Scientist: One lysine on a target strand sits amid acidic side chains from both antibody chains. The target is the guanine nucleotide exchange domain-containing protein of translation elongation factor EF1B beta/delta, from Liliopsida.

Its sequence is: MAGQKLSVLLDVKPWDDETDMVKLEEAVRSVKMEGLTWGASKLVPVGFGMNKLQIMMTVVDDLVCVDDLVEDHLCAEPVNEYVQSCDIASFNKICKCFRA

The starting antibody Fv is: VH: EVKLHQSGAELVNPGASVKISCKAPGYDISLQLVEWVKQRPGHGLEWIGEILPGSGITNYNEKFKDKATFTADTSSNTAYMQLSSLTSDDSAVYYCAKEDFKYWGQGTTVTVSS VL: DIELTQSPSSMYASLGERVTITCKASQDISKVLNWFQQKPGKSPKTLIYHADFLNDGVPSRFSGSGSGQDYSLIISSLEFEDMGIYYCLQDNYNPWTFGGGTKLELK

A model of the two together, with the target as the first chain:
Amino acid sequence: MAGQKLSVLLDVKPWDDETDMVKLEEAVRSVKMEGLTWGASKLVPVGFGMNKLQIMMTVVDDLVCVDDLVEDHLCAEPVNEYVQSCDIASFNKICKCFRA
Amino acid sequence: EVKLHQSGAELVNPGASVKISCKAPGYDISLQLVEWVKQRPGHGLEWIGEILPGSGITNYNEKFKDKATFTADTSSNTAYMQLSSLTSDDSAVYYCAKEDFKYWGQGTTVTVSS
Amino acid sequence: DIELTQSPSSMYASLGERVTITCKASQDISKVLNWFQQKPGKSPKTLIYHADFLNDGVPSRFSGSGSGQDYSLIISSLEFEDMGIYYCLQDNYNPWTFGGGTKLELK
């Protein structure tokens, strides 16, 4: 189905407990592309004085490959100054663009 | 703050067409889906469909695919919905929304005369 | 189409009261459910995303919960400005569908 809308929850982890989580969120939200909408977010404790950012996004599956977004944008320059890793916590449908 | 401005109220004859506009001054609508919603007293809210203005990709609620047609003009930051072959059942308030329904237009009232 | 059944359809509540509004989906929607508030003569305002994420600028007295088919909107302590109609929306499965609404009136 062309143009399907997917809801995706991302877990975004900083490099360490000294990472500015406000700047981390700003960096994540600065990623723009057609078919990508950022939604609500929250900080979730993960232990050892660290938090992760849980953030919702909505993507148009034909235009946004979630794996490429994570690897090429969220875990790449300039966002990777703040973001160590980004994992898919949940999604409502299987994305067409999963990599092996 | 994003503001969606819709065109004004319409009083139209049965069988005619109407075109509703939804404009986001100073905001680029090409990147995100624009949603269209119908609200009638006593019938609640109905999703009509959506358009991605940059690419022109559309998704229609099957119920409305022969009633509504979405277009957009990205140079003017304006999305459009045309309603065709109007009947009294089409009398409603119509909303546009974007960013997963985070921002809504003020609504456009369409009244189809009897 | 996925049916969303809201309960109650209308209610009266007092200032400071805890209010719970429910939305039951005809099938599992995997928490892809939103809550809106609509005041008389105004367009809807988004309160909650993905069942339990609070939208920016929404007072913390609002919260959401649920999974599968069963979802709730909770107002922990009702304020005067909370009067209006509350709708749920699922946008997991095309067509996106709204609940019938819950009218909240102050005593």

What holds them together?

Colleague: Structures and outcomes here all come from computation, not experiment. Numbering runs sequentially along each chain. Your lysine, target K5, forms salt bridges with heavy E35, heavy D100 and light D91, and rests against light W96. Elsewhere, light F53 lies across the target's strands.

Scientist: What does heavy Q32->T/E50->W do?

Colleague: Heavy Q32 grazes target L36 and T37, and heavy E50 grazes target K5. The variant comes out ahead in the prediction and becomes the working design. The threonine settles against target T37 and the tryptophan against target G3 and V60. That packing probably outweighs the lost contacts, including heavy E35's salt bridge, though neither swap can be credited alone.

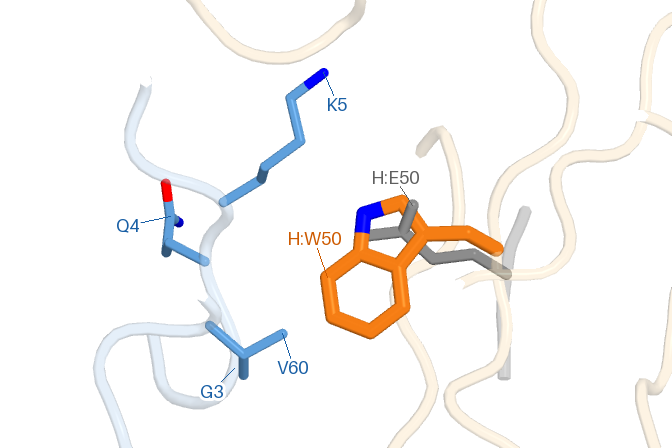
Heavy E50->W is shown with target G3, Q4, K5 and V60, with the old side chain gray, the new one orange and target residues blue. Dashes in these pictures mark polar contacts in a single prediction; the text goes by what most predictions agree on, which may be fewer bonds.

Scientist: And light L54->Y?

Colleague: The leucine only brushes target A40. Predicted affinity is higher, so the swap stays. Tyrosine makes the same faint contact, leaving the gain unexplained.

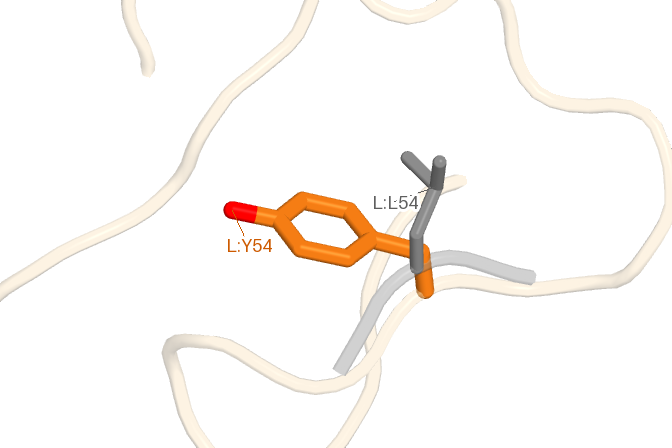
Light L54->Y is shown, with no target residue close enough to draw.

Scientist: What about heavy L31->N/D100->W?

Colleague: Heavy L31 lies against target M33 and E34, and its backbone hydrogen-bonds to that of target G35. Heavy D100 pairs with target K5 and hydrogen-bonds to target T58. This variant underperforms badly in silico and is dropped. No reliable binding arrangement emerges. Replacing the lysine's small acidic partner with a bulky ring is a plausible cause, but either swap could contribute.

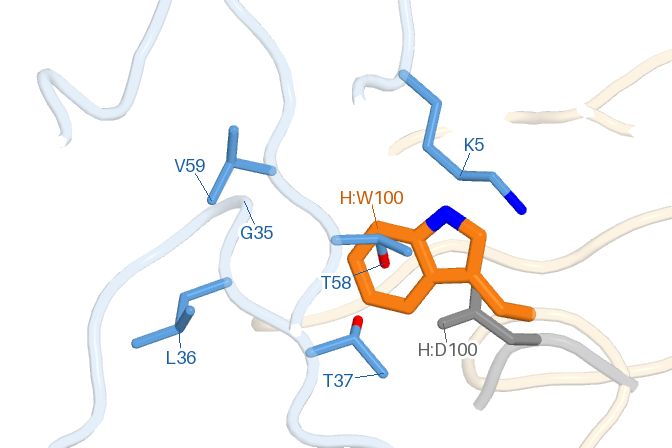
Heavy D100->W is overlaid on the earlier pose, near target K5, T37 and T58.

Scientist: How does heavy I29->F/light K31->N fare?

Colleague: Neither original residue keeps in contact with the target. The prediction is essentially level, and the working design stands. Neither replacement engages the target either. Indirect changes may cancel: heavy D28 gains a salt bridge to target K32 and heavy L52 reaches target V60, while heavy E99 leaves target T37.

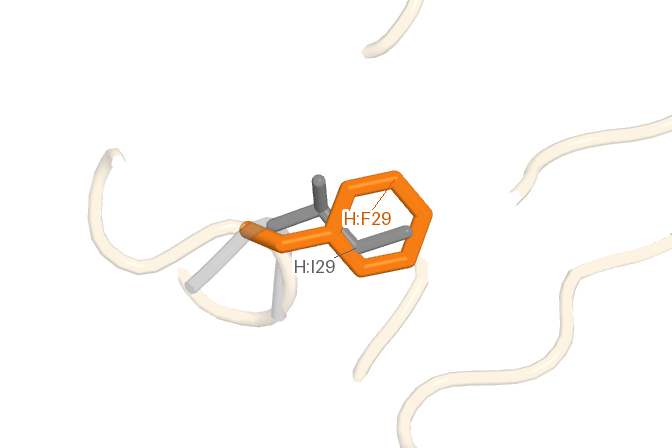
Heavy I29->F is shown, with no target residue nearby.

Scientist: Suppose the swaps are heavy L31->T/D100->Y?

Colleague: Again, the leucine sits along target M33 to G35, and the aspartate holds target K5 and T58. Predicted affinity is far lower, so neither swap is kept. The complex cannot be modelled with confidence. An aromatic ring may suit the aspartate's place poorly, but this variant doesn't isolate that either.

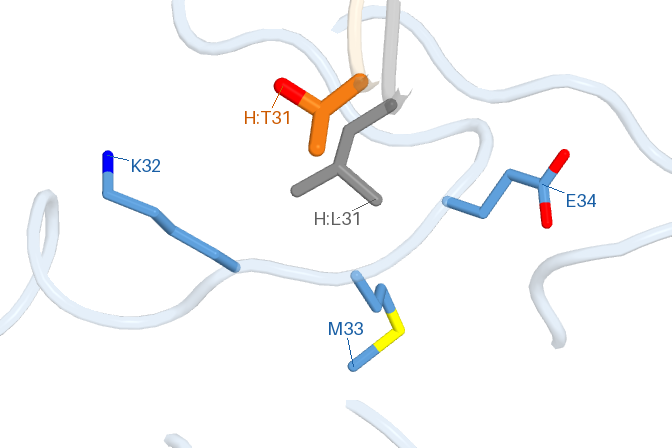
Heavy L31->T appears beside target K32, M33 and E34.

Scientist: What happens with heavy L52->I?

Colleague: That leucine rests on target E34 and G35. The variant falls far behind in the prediction, and leucine stays. Isoleucine trades target G35 for V60, and heavy E99 loses target T37. Branching closer to the backbone may fit poorly here, though the contacts hardly explain so large a drop.

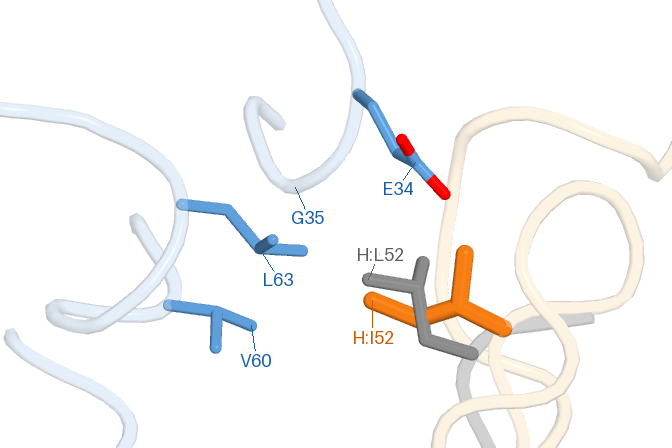
Heavy L52->I is shown with target E34, G35, V60 and L63.

Scientist: And light N55->G?

Colleague: The asparagine has no lasting target contact. The swap is expected neither to help nor to hurt, and isn't adopted. Glycine makes no contact either, so this side chain probably matters little.

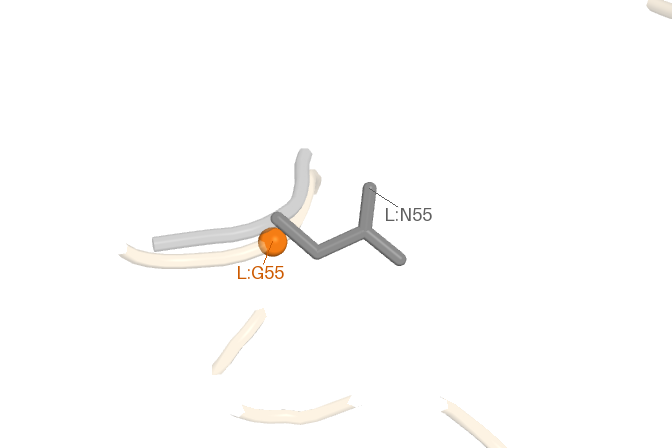
Light N55->G is shown, with no target residue in range.

Scientist: What does heavy L31->E do?

Colleague: It replaces the leucine lying on target M33 and E34. Predicted affinity is lower, so the working design holds. Glutamate keeps the backbone bond to target G35 but loses M33, and new backbone bonds from heavy T58 to target M1 and G3 don't compensate. Lost hydrophobic packing and an acid beside target E34 are likely costs.

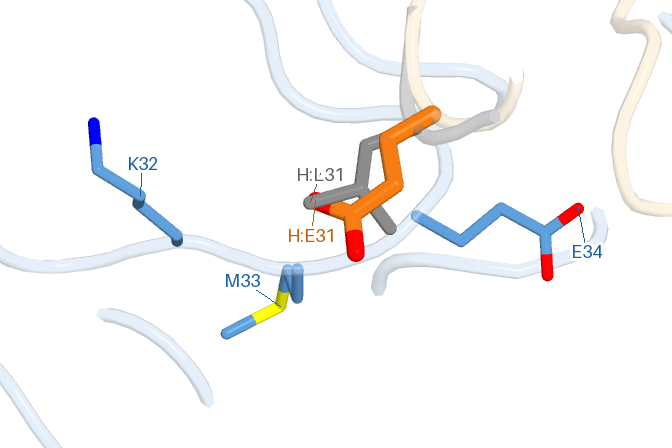
Heavy L31->E is drawn with target K32, M33 and E34.

Scientist: How about heavy T32->Q/L33->F with light S30->N/Y54->L?

Colleague: Heavy T32 contacts target T37 and heavy L33 target K5, while light S30 and Y54 skim target N92 and A40, respectively. The combination underperforms by a wide margin in silico and is set aside. Yet the glutamine retains target T37, the phenylalanine reaches target K5, T58 and V60, and the asparagine bonds to target F91's backbone. Undoing the earlier gain at light 54 may be responsible, as may heavy W50 losing target G3.

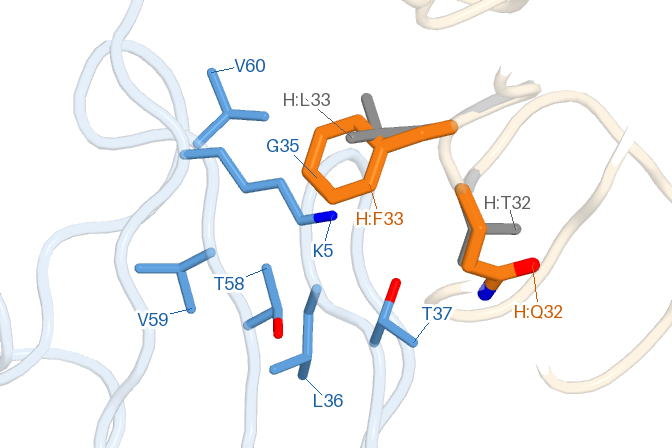
Heavy T32->Q/L33->F is shown near target K5, T37, T58 and V60.

Scientist: What comes of light H50->M?

Colleague: The histidine leans on target M56. Predicted affinity is about the same, and histidine remains. Methionine covers the same residue, now joined by light Y49, which suggests that either side chain can supply this packing.

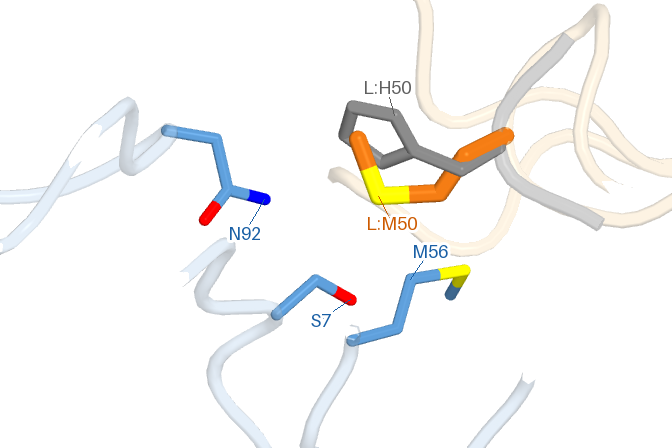
Light H50->M appears with target S7, M56 and N92.

Scientist: And heavy I29->F with light S30->N/K31->N/Y93->Q?

Colleague: Light S30 just reaches target N92, and the others have no stable contact. This variant outperforms the working design in silico and replaces it. Light N30 and Q93 only brush target N92 and K93, respectively. Elsewhere, heavy D28 pairs with target K32, heavy E35 regains target K5, and light N92 adds a backbone hydrogen bond with target N92. The benefit looks indirect. Since heavy I29->F/light K31->N is neutral by itself, the other swaps or the combination probably matter.

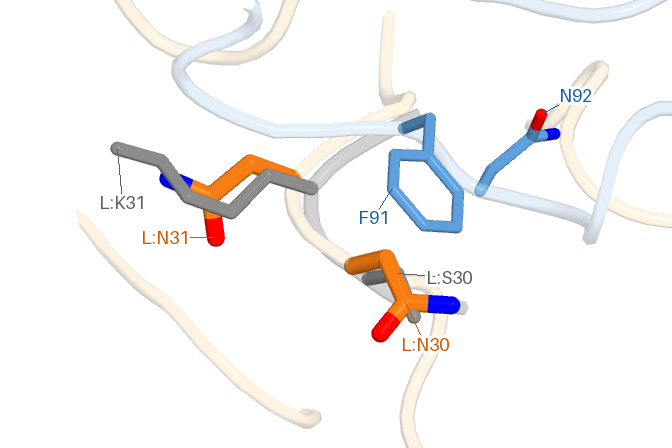
Light S30->N/K31->N is shown beside target F91 and N92.

Scientist: What about light Y54->L alone?

Colleague: The tyrosine has only glancing contact with target A40. The swap is expected to hurt greatly, so tyrosine stays. Leucine grazes the same residue, but neighbouring light F53 loses target M56. Perhaps tyrosine helps position that loop.

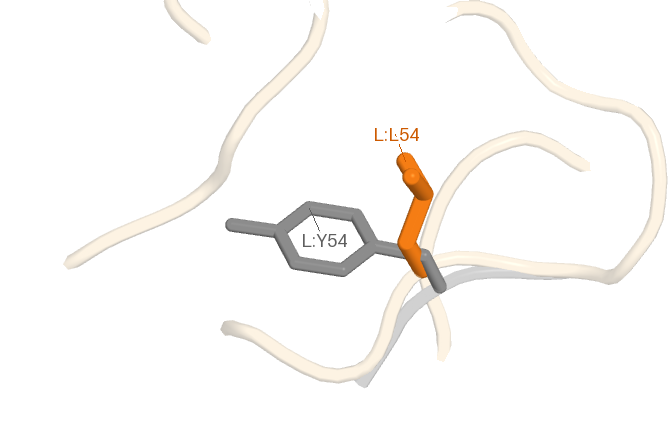
Light Y54->L is shown, with no target residue near enough to include.

Scientist: How does heavy N59->E/light V32->W do?

Colleague: Heavy N59 hydrogen-bonds to the backbone of target G3, and light V32 fits against target S7 and N92. The pair comes out far behind in the prediction and is discarded. It yields no dependable pose, so crowding by tryptophan and loss of the asparagine's bond are only guesses.

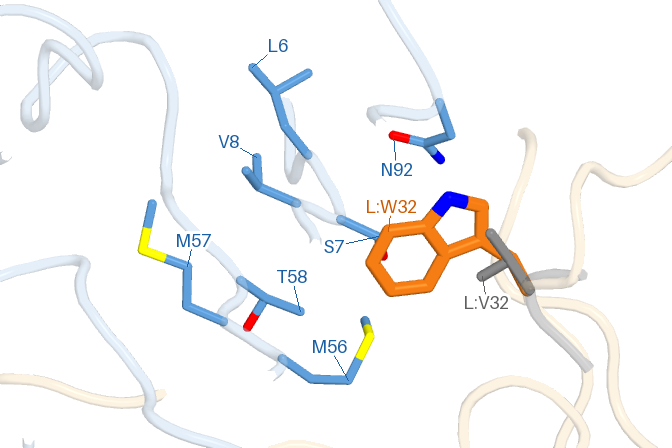
Light V32->W is overlaid on the earlier pose, near target S7, M56 and N92.

Scientist: Take heavy T32->Q/E35->I/S55->A with light V32->Q.

Colleague: In that order, the old residues touch target T37, pair with target K5, hydrogen-bond to target E34, and sit against target S7 and N92. Predicted affinity is much lower, and nothing carries forward. The glutamines make only faint contact, isoleucine offers no salt bridge, and alanine keeps just the backbone bond. Heavy D28, E99 and D100 also lose contacts. The losses probably add up, with no single swap identifiable as the cause.

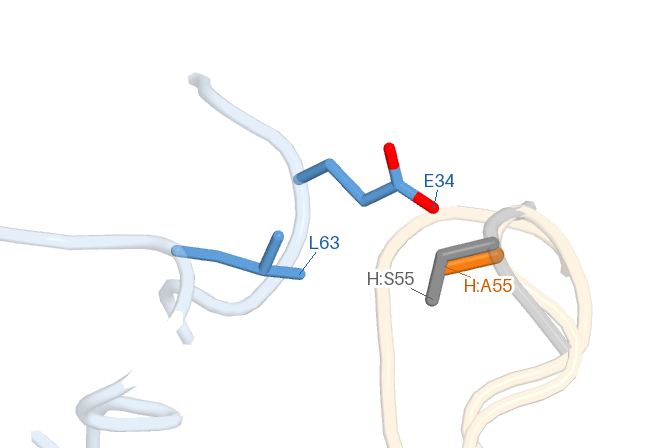
Heavy S55->A is shown with target E34 and L63.

Scientist: And heavy L33->D/W50->E/S55->K with light Y54->L?

Colleague: Heavy L33 touches target K5, heavy W50 covers target G3, Q4 and V60, heavy S55 bonds to target E34, and light Y54 skims target A40. In silico the variant underperforms severely, leaving the working design in place. Both new acids form salt bridges with target K5, and the new lysine with target E34. However, light D91 loses target K5 and the tryptophan's packing disappears. Added charge pairs may not repay those losses, but light Y54->L, costly alone, could account for the drop.

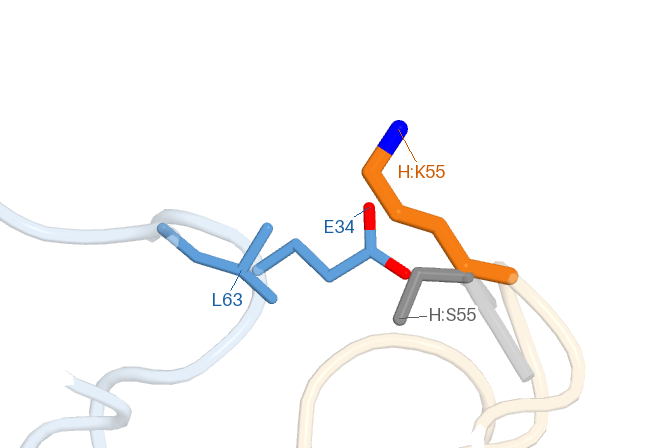
Heavy S55->K is drawn beside target E34 and L63.

Scientist: What does light N94->D change?

Colleague: The asparagine makes no persistent target contact. The prediction scarcely moves, and the swap isn't kept. Aspartate only grazes target K93, perhaps too loosely to help, while heavy E35 loses its bridge to target K5.

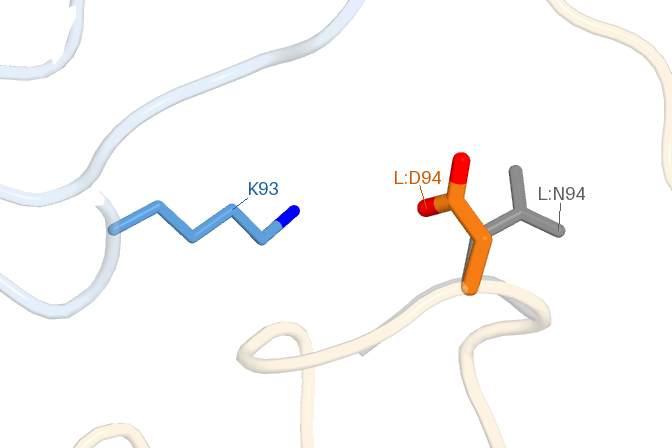
Light N94->D is shown with target K93.

Scientist: Which design is best overall?

Colleague: The one carrying heavy I29->F/Q32->T/E50->W and light S30->N/K31->N/L54->Y/Y93->Q. It comes out far ahead of the start in the prediction, with a confidently modelled interface.

Its sequence is: VH: EVKLHQSGAELVNPGASVKISCKAPGYDFSLTLVEWVKQRPGHGLEWIGWILPGSGITNYNEKFKDKATFTADTSSNTAYMQLSSLTSDDSAVYYCAKEDFKYWGQGTTVTVSS VL: DIELTQSPSSMYASLGERVTITCKASQDINNVLNWFQQKPGKSPKTLIYHADFYNDGVPSRFSGSGSGQDYSLIISSLEFEDMGIYYCLQDNQNPWTFGGGTKLELK

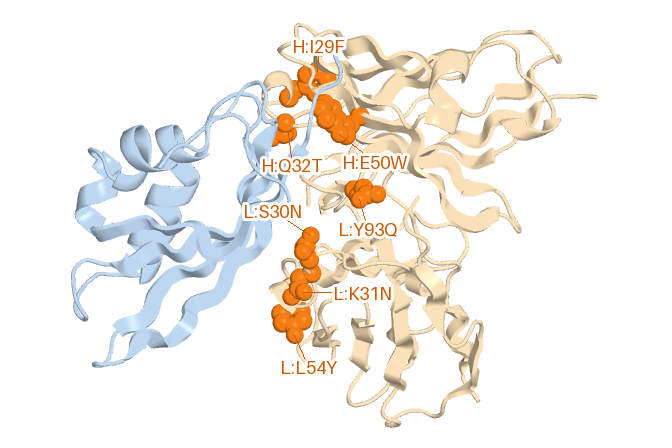
The whole final complex shows the target pale blue and the binder pale orange, with side chains changed from the start as orange spheres.

Scientist: So what does this target want from a binder?

Colleague: The predictions favor surrounding target K5 with acids at heavy 100 and light 91, alongside nonpolar heavy L33 and light W96. Heavy E35's bridge seems more dispensable. Along target M33 to G35, they favor leucines at heavy 31 and 52, with heavy S55 supplying hydrogen bonds. Threonine at heavy 32 and tryptophan at heavy 50 are favored as a pair. Aromatic light F53 covers the strands around target L9 and M56, and tyrosine is preferred beside it at light 54 despite scant contact.

They argue against glutamate at heavy 31, isoleucine at heavy 52 and leucine at light 54. Bulky rings at heavy 100 or light 32 also look risky, though that evidence comes only from combined swaps.